# A nanobody interface on phosphoglycerate kinase

The target is phosphoglycerate kinase, a glycolytic enzyme, from Stenotrophomonas; the sequence used here may represent only one domain. The binding site combines a stretch of strand with a neighbouring helical surface, where hydrophobic side chains are bordered by charged ones. The binder is a nanobody (VHH) of 126 residues.

Target sequence: MGLDMFAGKTRKDVVDNTAVPIMEWRKHPDLHGYMQALYASRSGCKDPMKFNKKPLFLSRQDLEDLRQAVLSGQLPKTEGHFFGESLPEEQHFDLIFIDGACRLIDQGWNVFYDSWW

Starting nanobody: QVQLQESGGGLVMTGGSLRLSCAVSGRISGIQFMAWFRQAPGKEREFVSGMSNLSGRTYSADSVKDRFTISRDKTKNTVYLQMNSLKPEDTAVYYCAAALFFDDDYIELEEAYNYWGQGTQVTVSS

Predicted structure:
């Protein structure tokens, strides 16, 4: 119960059982809110329920944009039932994710974010 | 933010067994992969065995895969290395390590790991 957040890698353009998990987060709703906004801008769908269990593939540019948002403190303050609260220390882990994800993309992987809430 | 503390090392005869423990404290939820490395005198630190916190999948160096088993106890936040059929060439300082990002292509590289324990000595005598 609550927000489950994770990222994975795949050689495919869809997520299936061959995808490899690379990271998960607990109680980082501000990152989730960022991903929701990115999904909404890309799909045109504003209903946050449509993002639940929907993989969001991240390009290298998406990751660089995320890095800038993290470094400038511009992740959206996000709330939800049982989402918890993002802590300032999350910046370090966000930068770890971004660096690793960029390396994976440079090696020819596709990287995605997904959530279950 | 993460602290790792190894224990369980010691002196053991060839053919014997030891179980190493790595107690994990601090921000445990950010750890994606746990591993054991070892460093024999005069040699580089080398990967021994590791486990993904995401999938539970284990990985072991070829030299130990039939003799060493990594496991964890989630309730105690502790990772174990069960070492059986020990040989003198297993003599080393054993280190516990934690990675905040999992990349299965890089698990054998020290650079993949963000936190390290202080090490525990294992000595296997003839």
């Amino acid at each position: 119960m609550g927000l489950d957040m994770f990222a994975g890698k795949t050689r495919k353009d869809v997520v299936d059982n061959t995808a490899v998990p690379i990271m998960e987060w607990r109680k980082h709703p501000d990152l989730h809110g960022y991903m929701q906004a990115l999904y909404a801008s890309r799909s045109g769908c504003k209903d946050p329920m449509k993002f639940n269990k929907k993989p969001l593939f991240l390009s290298r540019q998406d990751l660089e944009d995320l890095r800038q948002a993290v470094l400038s403190g511009q992740l959206p303050k996000t709330e939800g039932h049982f989402f918890g609260e993002s802590l300032p220390e999350e910046q370090h882990f966000d930068l770890i994710f971004i660096d690793g994800a960029c390396r994976l993309i440079d090696q020819g992987w596709n990287v995605f974010y997904d959530s279950w809430w | 933010q993460v602290q790792l503390q190894e224990s369980g090392g010691g002196l053991v005869m060839t053919g014997g067994s030891l179980r190493l423990s790595c107690a994990v404290s601090g921000r445990i939820s950010g750890i994606q992969f746990m591993a054991w490395f070892r460093q024999a005198p005069g040699k580089e630190r080398e990967f021994v065995s590791g486990m993904s916190n995401l999938s539970g999948r284990t990985y072991s160096a070829d030299s130990v895969k039939d003799r060493f088993t990594i496991s964890r106890d989630k309730t105690k936040n502790t990772v174990y290395l069960q070492m059986n059929s020990l040989k003198p060439e297993d003599t080393a300082v054993y280190y516990c390590a934690a990675a905040l990002f999992f990349d299965d292509d890089y698990i054998e590289l020290e650079e993949a790991y963000n936190y390290w324990g202080q090490g525990t000595q294992v000595t296997v005598s003839s």

All structures and binding outcomes described here are computed rather than measured. Residues are numbered sequentially along each chain, without an antibody numbering scheme.

In the starting model, each of the nanobody's binding loops reaches the target. In CDR1, R27 meets target E90 and F93, while Q32 meets target M23 and E24. In CDR2, L54 lies along the target strand from P21 to E24. CDR3 sets L100 and F101 against the helical surface, F102 against the strand, and D103 and D104 beside target K9. Each step introduces one or more mutations into the best design so far and is judged against it.

## Charged and hydrophobic contacts of CDR1 and CDR3

Step 1 combines R27L and D103L. If this pair is tested, it should come out far behind the starting design. Binder R27 forms a salt bridge with target E90 and rests on target F93, while binder D103 pairs with target K9 and R103. Leucine has no charge to offer at either site, so lost electrostatic pairing is a plausible cause. The variant cannot be placed reliably on the target, however, and the cost cannot be divided between the mutations.

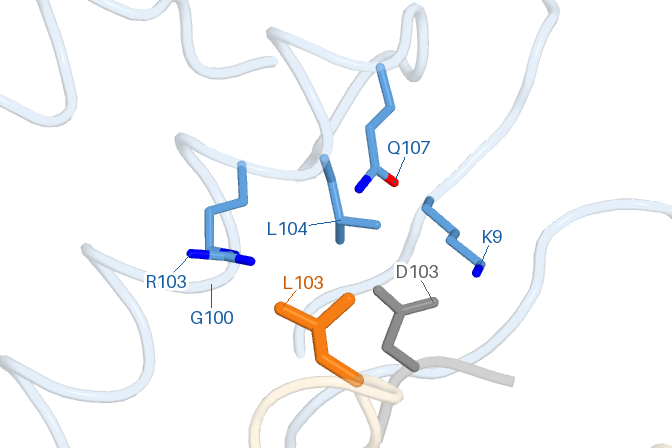
Binder mutation D103L, with the old side chain in gray, the new one in orange, and target K9, G100, R103, L104 and Q107 in blue. Here and below, any dashes link polar atoms that lie close in one sampled model; the discussion ignores those that don't recur across predictions.

Step 2 introduces R27T and F102L, and their predicted effect on binding is detrimental. Threonine cannot reproduce the salt bridge from binder R27 to target E90. Binder F102 lies against target I22, and their backbones share a hydrogen bond. Leucine could in principle keep that bond, but it lacks the flat face of the ring. With no dependable model of the new complex, either loss could be responsible.

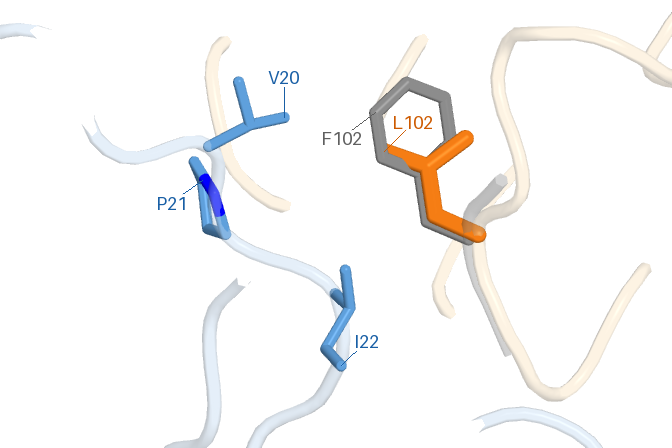
Binder mutation F102L beside target V20, P21 and I22.

Step 3 pairs L100R with D105E. Of the two, the starting design and this variant, the better predicted binder is the starting design. Binder L100 sits against target F93 and I96, a hydrophobic patch where arginine's charge may be costly to accommodate. Binder D105 only grazes target K9, Q107 and W109, and glutamate preserves its charge. Chemistry thus casts more suspicion on L100R, though it is not tested alone and the variant's binding geometry is uncertain.

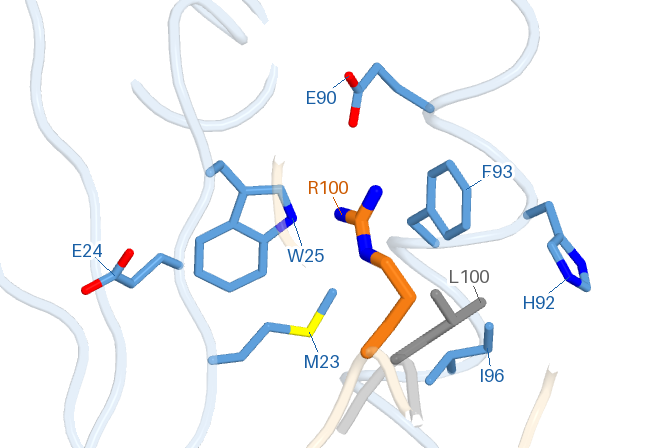
Binder mutation L100R among target residues including M23, H92, F93 and I96.

## The rim of the interface

In step 4, the G56D mutation is predicted to be roughly neutral for binding. Neither glycine nor aspartate at this CDR2 position keeps a lasting contact with the target, which suggests that the added charge has no partner. Elsewhere, binder R27 gains packing and a salt bridge with target E89, without evident benefit. The mutation is not kept.

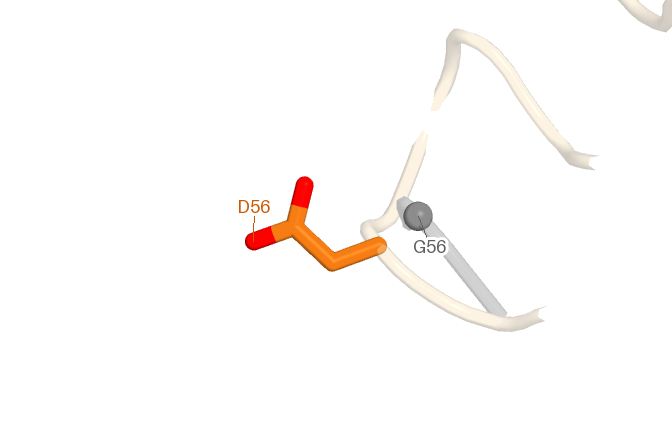
Binder mutation G56D, with no target residue near enough to be drawn.

Step 5 makes the mutation S29R. If it is tested, it should come out about level with the starting design. The serine has no stable contact, whereas the arginine forms a hydrogen bond to the backbone of target R26 and a salt bridge with target E90. At the same time, binder R27 gives up target E90 and F93 and pairs with target E89. The new arginine appears to take over its neighbour's partner, so that gains and losses cancel, and the starting design is retained.

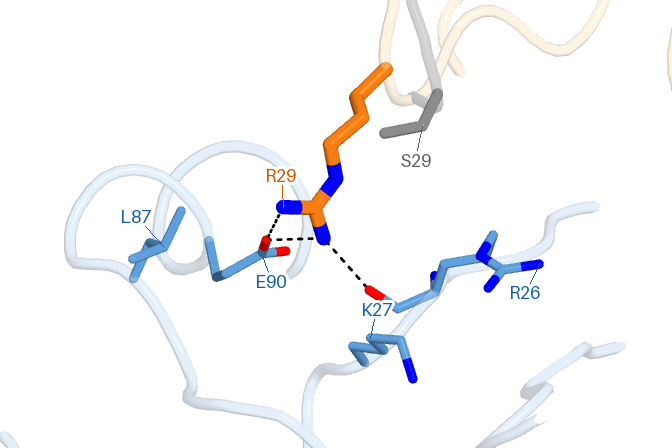
Binder mutation S29R with target R26, K27, L87 and E90.

Step 6 introduces Y106N, and its computed effect on binding is favorable. The tyrosine leans on target R103 and Q107 and hydrogen-bonds to the latter, while the smaller asparagine only brushes target Q107. The contacts do not explain the gain, but they show that a side chain can be visibly engaged and still be dispensable. Y106N is carried forward.

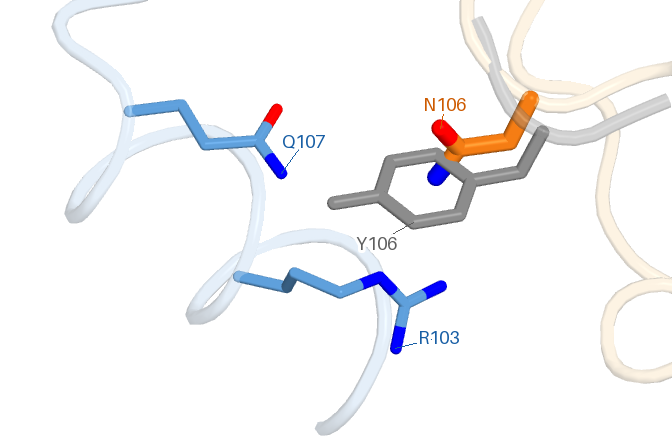
Binder mutation Y106N beside target R103 and Q107.

## The target strand and the adjoining hydrophobic surface

Step 7 adds S55N and F102Y. Between the best design so far and this variant, the better binder is predicted to be the variant. Binder S55 has no persistent contact, but N55 settles against target P21. Binder Y102 preserves both the packing and the backbone hydrogen bond with target I22, as suits a substitution that keeps the ring and adds only a hydroxyl. Fuller coverage of the strand may account for the improvement, although neither mutation can be credited separately. Both are kept.

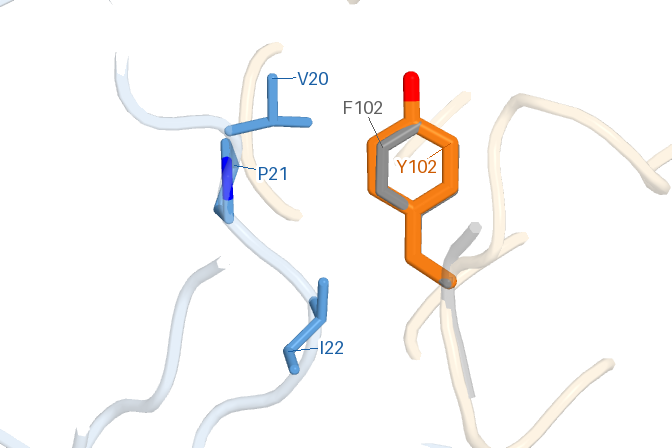
Binder mutation F102Y alongside target V20, P21 and I22.

In step 8, the combination of L100I and Y115D is expected to hurt binding severely. Isoleucine retains leucine's contacts with target F93 and I96 and also reaches target M23, while aspartate loses the tyrosine's faint contact with target H92. Binder F101 and Y102 gain packing on target M23 and V20, respectively. In exchange, binder Q32 loses its hydrogen bond to the backbone of target E24, L54 leaves target M23, and N55 leaves target P21. Isoleucine's branching near the backbone or the new negative charge may shift how the loops sit along the strand.

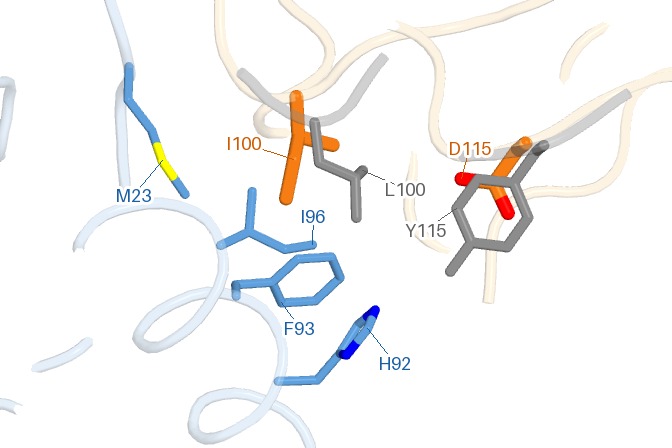
Binder mutations L100I and Y115D with target M23, H92, F93 and I96.

Step 9 combines L54F and Y102K. If the pair is tested, it should fall far behind the best design so far. Both positions face the strand, with binder L54 spanning target P21 to E24 and binder Y102 lying on target I22. Phenylalanine puts a larger, rigid group at the first, and lysine puts a flexible, charged chain at the second. Either could spoil the fit, but no trustworthy arrangement of the complex emerges to tell them apart.

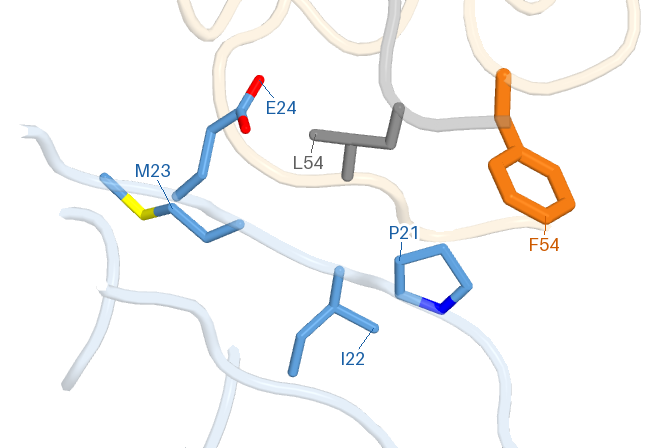
Binder mutation L54F beside target P21, I22, M23 and E24.

Step 10 introduces F101E alone, and its predicted effect is strongly detrimental. Binder F101 nestles among target I22, F97, G100 and L104, linking the strand to the helical surface. Glutamate removes the ring and offers a carboxylate to a nonpolar site, where little would repay the cost of shedding water. The variant's own contacts cannot be established, but the result suggests that F101 is a hydrophobic anchor.

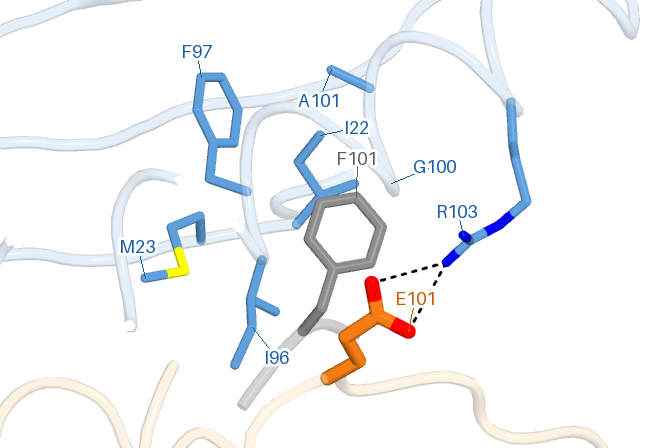
Binder mutation F101E among target residues including I22, M23, F97 and G100.

Step 11 pairs S29Y with Y102G. Of this variant and the best design so far, the latter is the better predicted binder. Binder S29 only skims target E24, whereas Y29 rests on target R26. Glycine at binder position 102 keeps the backbone hydrogen bond with target I22 but has no side chain to pack there. Binder Q32 also loses its hold on target M23 and E24, and L54 on target I22. New contacts from binder F101 to target M23 and A101, and from binder N114 to target I96, apparently do not make up for the looser fit along the strand.

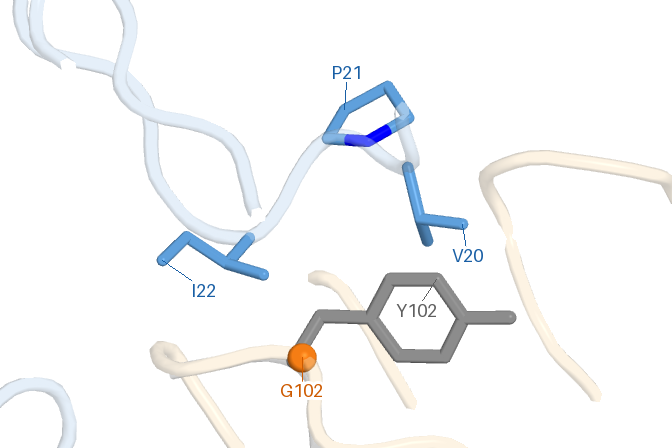
Binder mutation Y102G with target V20, P21 and I22.

In step 12, the combination of S29N and L100F is predicted to hurt binding. Asparagine loses serine's marginal contact with target E24, and phenylalanine keeps leucine's contact with target F93 but not with I96. Once more, binder F101 gains target M23 and A101, and binder N114 gains target I96. Meanwhile, binder Q32 loses its hydrogen bond to target E24, and L54 parts from target I22 and M23. The resemblance to step 11 suggests a similar unfavorable shift, perhaps caused here by the bulkier ring, though the mutations are not separated.

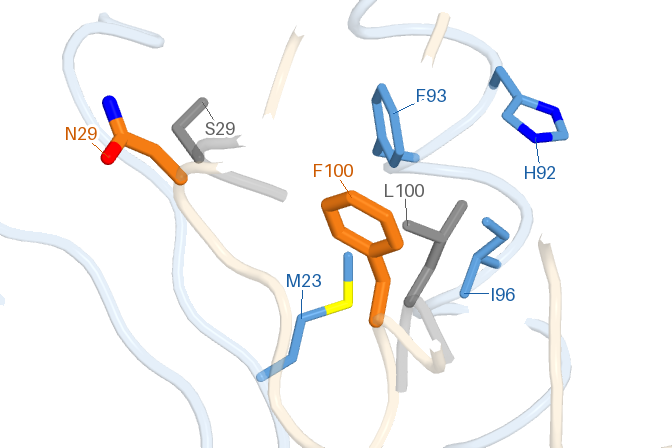
Binder mutations L100F and S29N, shown with target M23, H92, F93 and I96.

## CDR3 and CDR2 around the hydrophobic core

Step 13 makes the mutation D104G. If it is tested, it should come out far behind the best design so far, which is still that of step 7. Binder D104 forms a salt bridge with target K9, whereas glycine makes no lasting contact, and binder N55 also slips away from target P21. Binder D103 remains in the sequence, so the neighbouring acid seems unable to substitute. The lost charge pair is the simplest explanation, although glycine may also make the loop too flexible.

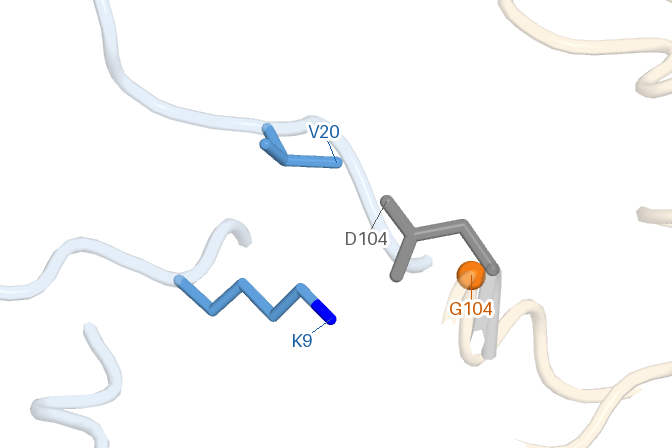
Binder mutation D104G near target K9 and V20.

Step 14 introduces I107V, and its modelled effect on binding is favorable. Neither isoleucine nor valine, which is one carbon smaller, touches the target consistently, so direct contacts offer no explanation. An indirect effect on the shape of CDR3 is possible. I107V is carried forward with S55N, F102Y and Y106N.

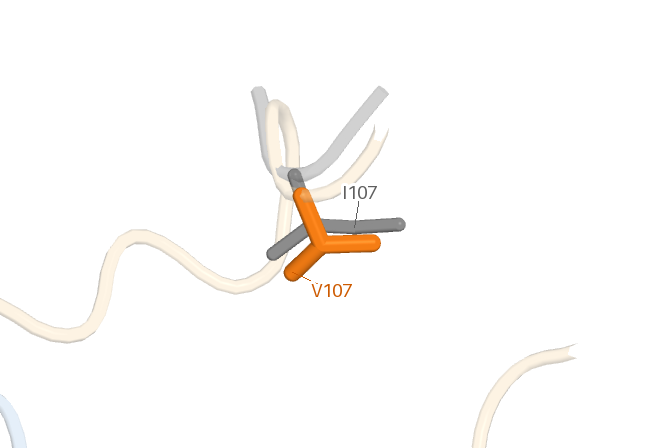
Binder mutation I107V, with no target residue within drawing distance.

Step 15 tries L54W. Of the two, the best design so far and the L54W variant, the former is predicted to bind far better. Leucine contacts target P21, I22, M23 and E24, but tryptophan, despite its size, retains only P21. Binder Q32 loses its hydrogen bond to target E24, N55 loses target P21, and L100 loses target I96, while binder F101 and Y102 pick up target M23 and V20. The large ring probably prevents a close approach to the strand, a reading consistent with the variant containing L54F in step 9.

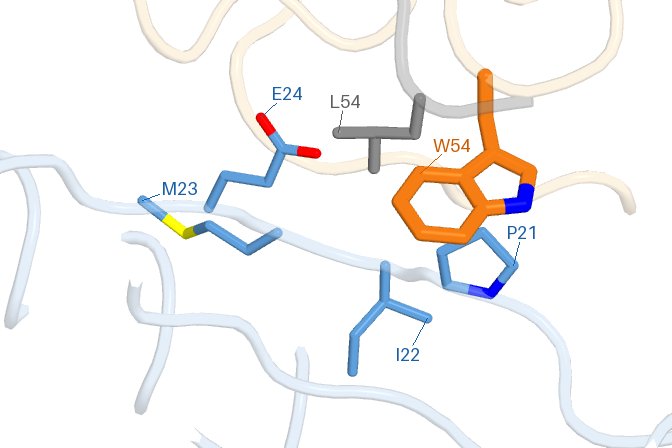
Binder mutation L54W alongside target P21, I22, M23 and E24.

In step 16, the combination of L100S and N106R is predicted to help binding. Serine, though small and polar, still contacts target F93 and I96 as leucine does. Binder N106 has no regular partner at this stage, whereas R106 lies against target R103, bringing like charges close together. Binder D103 regains a salt bridge with target R103 that has lapsed since the starting model, which may offset the repulsion. Binder Y115 also gains a hydrogen bond to target H92, while binder D105 loses a salt bridge with target K9. The benefit belongs to the pair, and both mutations are kept.

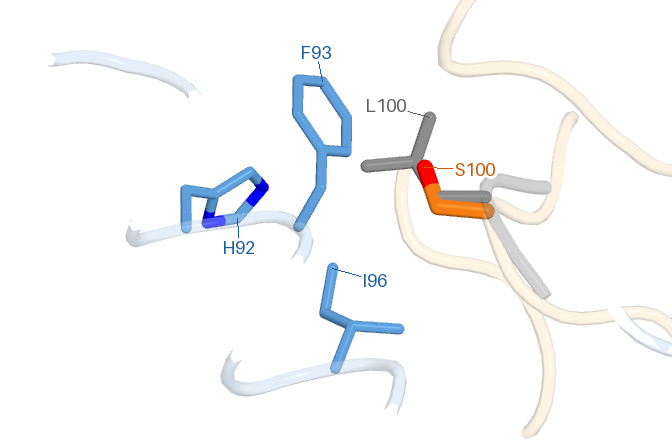
Binder mutation L100S beside target H92, F93 and I96.

Step 17 makes the mutation Y102Q. If it is tested, it should come out behind the best design so far. The tyrosine now covers target P21 as well as I22. Glutamine keeps the packing and backbone hydrogen bond with target I22, but exchanges the packing on target P21 for a hydrogen bond to its backbone. This suggests that an aromatic face is worth more here than an added polar bond, in agreement with the earlier paired variants carrying leucine, lysine or glycine at this position.

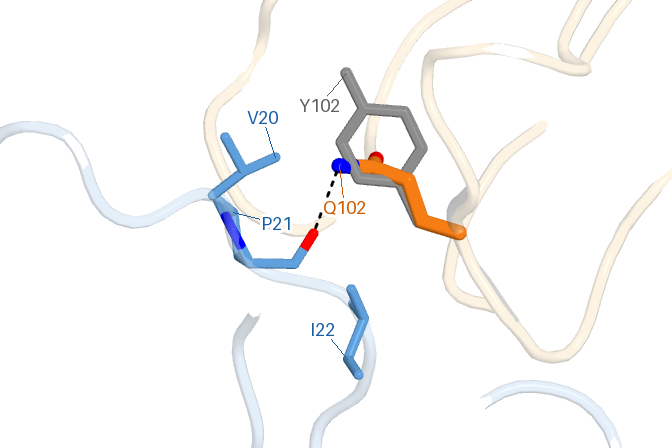
Binder mutation Y102Q with target V20, P21 and I22.

## The interface as a whole

The best design overall is that of step 16, which is predicted to bind far better than the starting nanobody. Relative to the start, it carries S55N, L100S, F102Y, Y106R and I107V.

Final nanobody: QVQLQESGGGLVMTGGSLRLSCAVSGRISGIQFMAWFRQAPGKEREFVSGMSNLNGRTYSADSVKDRFTISRDKTKNTVYLQMNSLKPEDTAVYYCAAASFYDDDRVELEEAYNYWGQGTQVTVSS

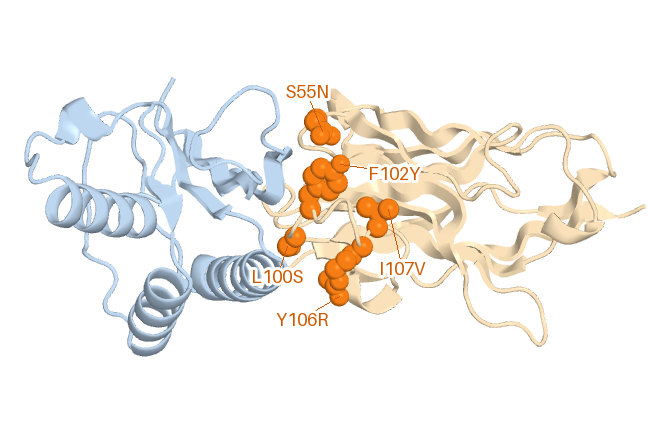
The whole final complex, with the target in pale blue, the binder in pale orange, and the side chains that differ from the start as orange spheres.

The predictions favor a binder that lies closely along the target strand while anchoring itself on the adjoining helical surface. Single mutations give the clearest evidence for which positions carry this interface. They support the hydrophobic ring of F101 between target I22 and F97, the negative charge of D104 opposite target K9, the moderate aliphatic bulk of L54 along the strand, and an aromatic residue at binder position 102 over target P21 and I22. Paired mutations suggest, less directly, keeping binder R27 positive near target E89 and E90, and binder D103 negative near target K9 and R103.

Around this core, the models prefer valine to isoleucine at binder position 107 and asparagine to tyrosine at 106. Binder N55, S100 and R106 are favored only in the combinations tried, just as arginine, isoleucine and phenylalanine at position 100 are disfavored only alongside other mutations. The predictions argue against placing an acid in the hydrophobic anchor site, removing the acids that face target K9, putting large rings at binder position 54, or giving up the ring at 102. They also tend to disfavor new contacts that come at the expense of the hold that binder Q32 and L54 have on the target strand.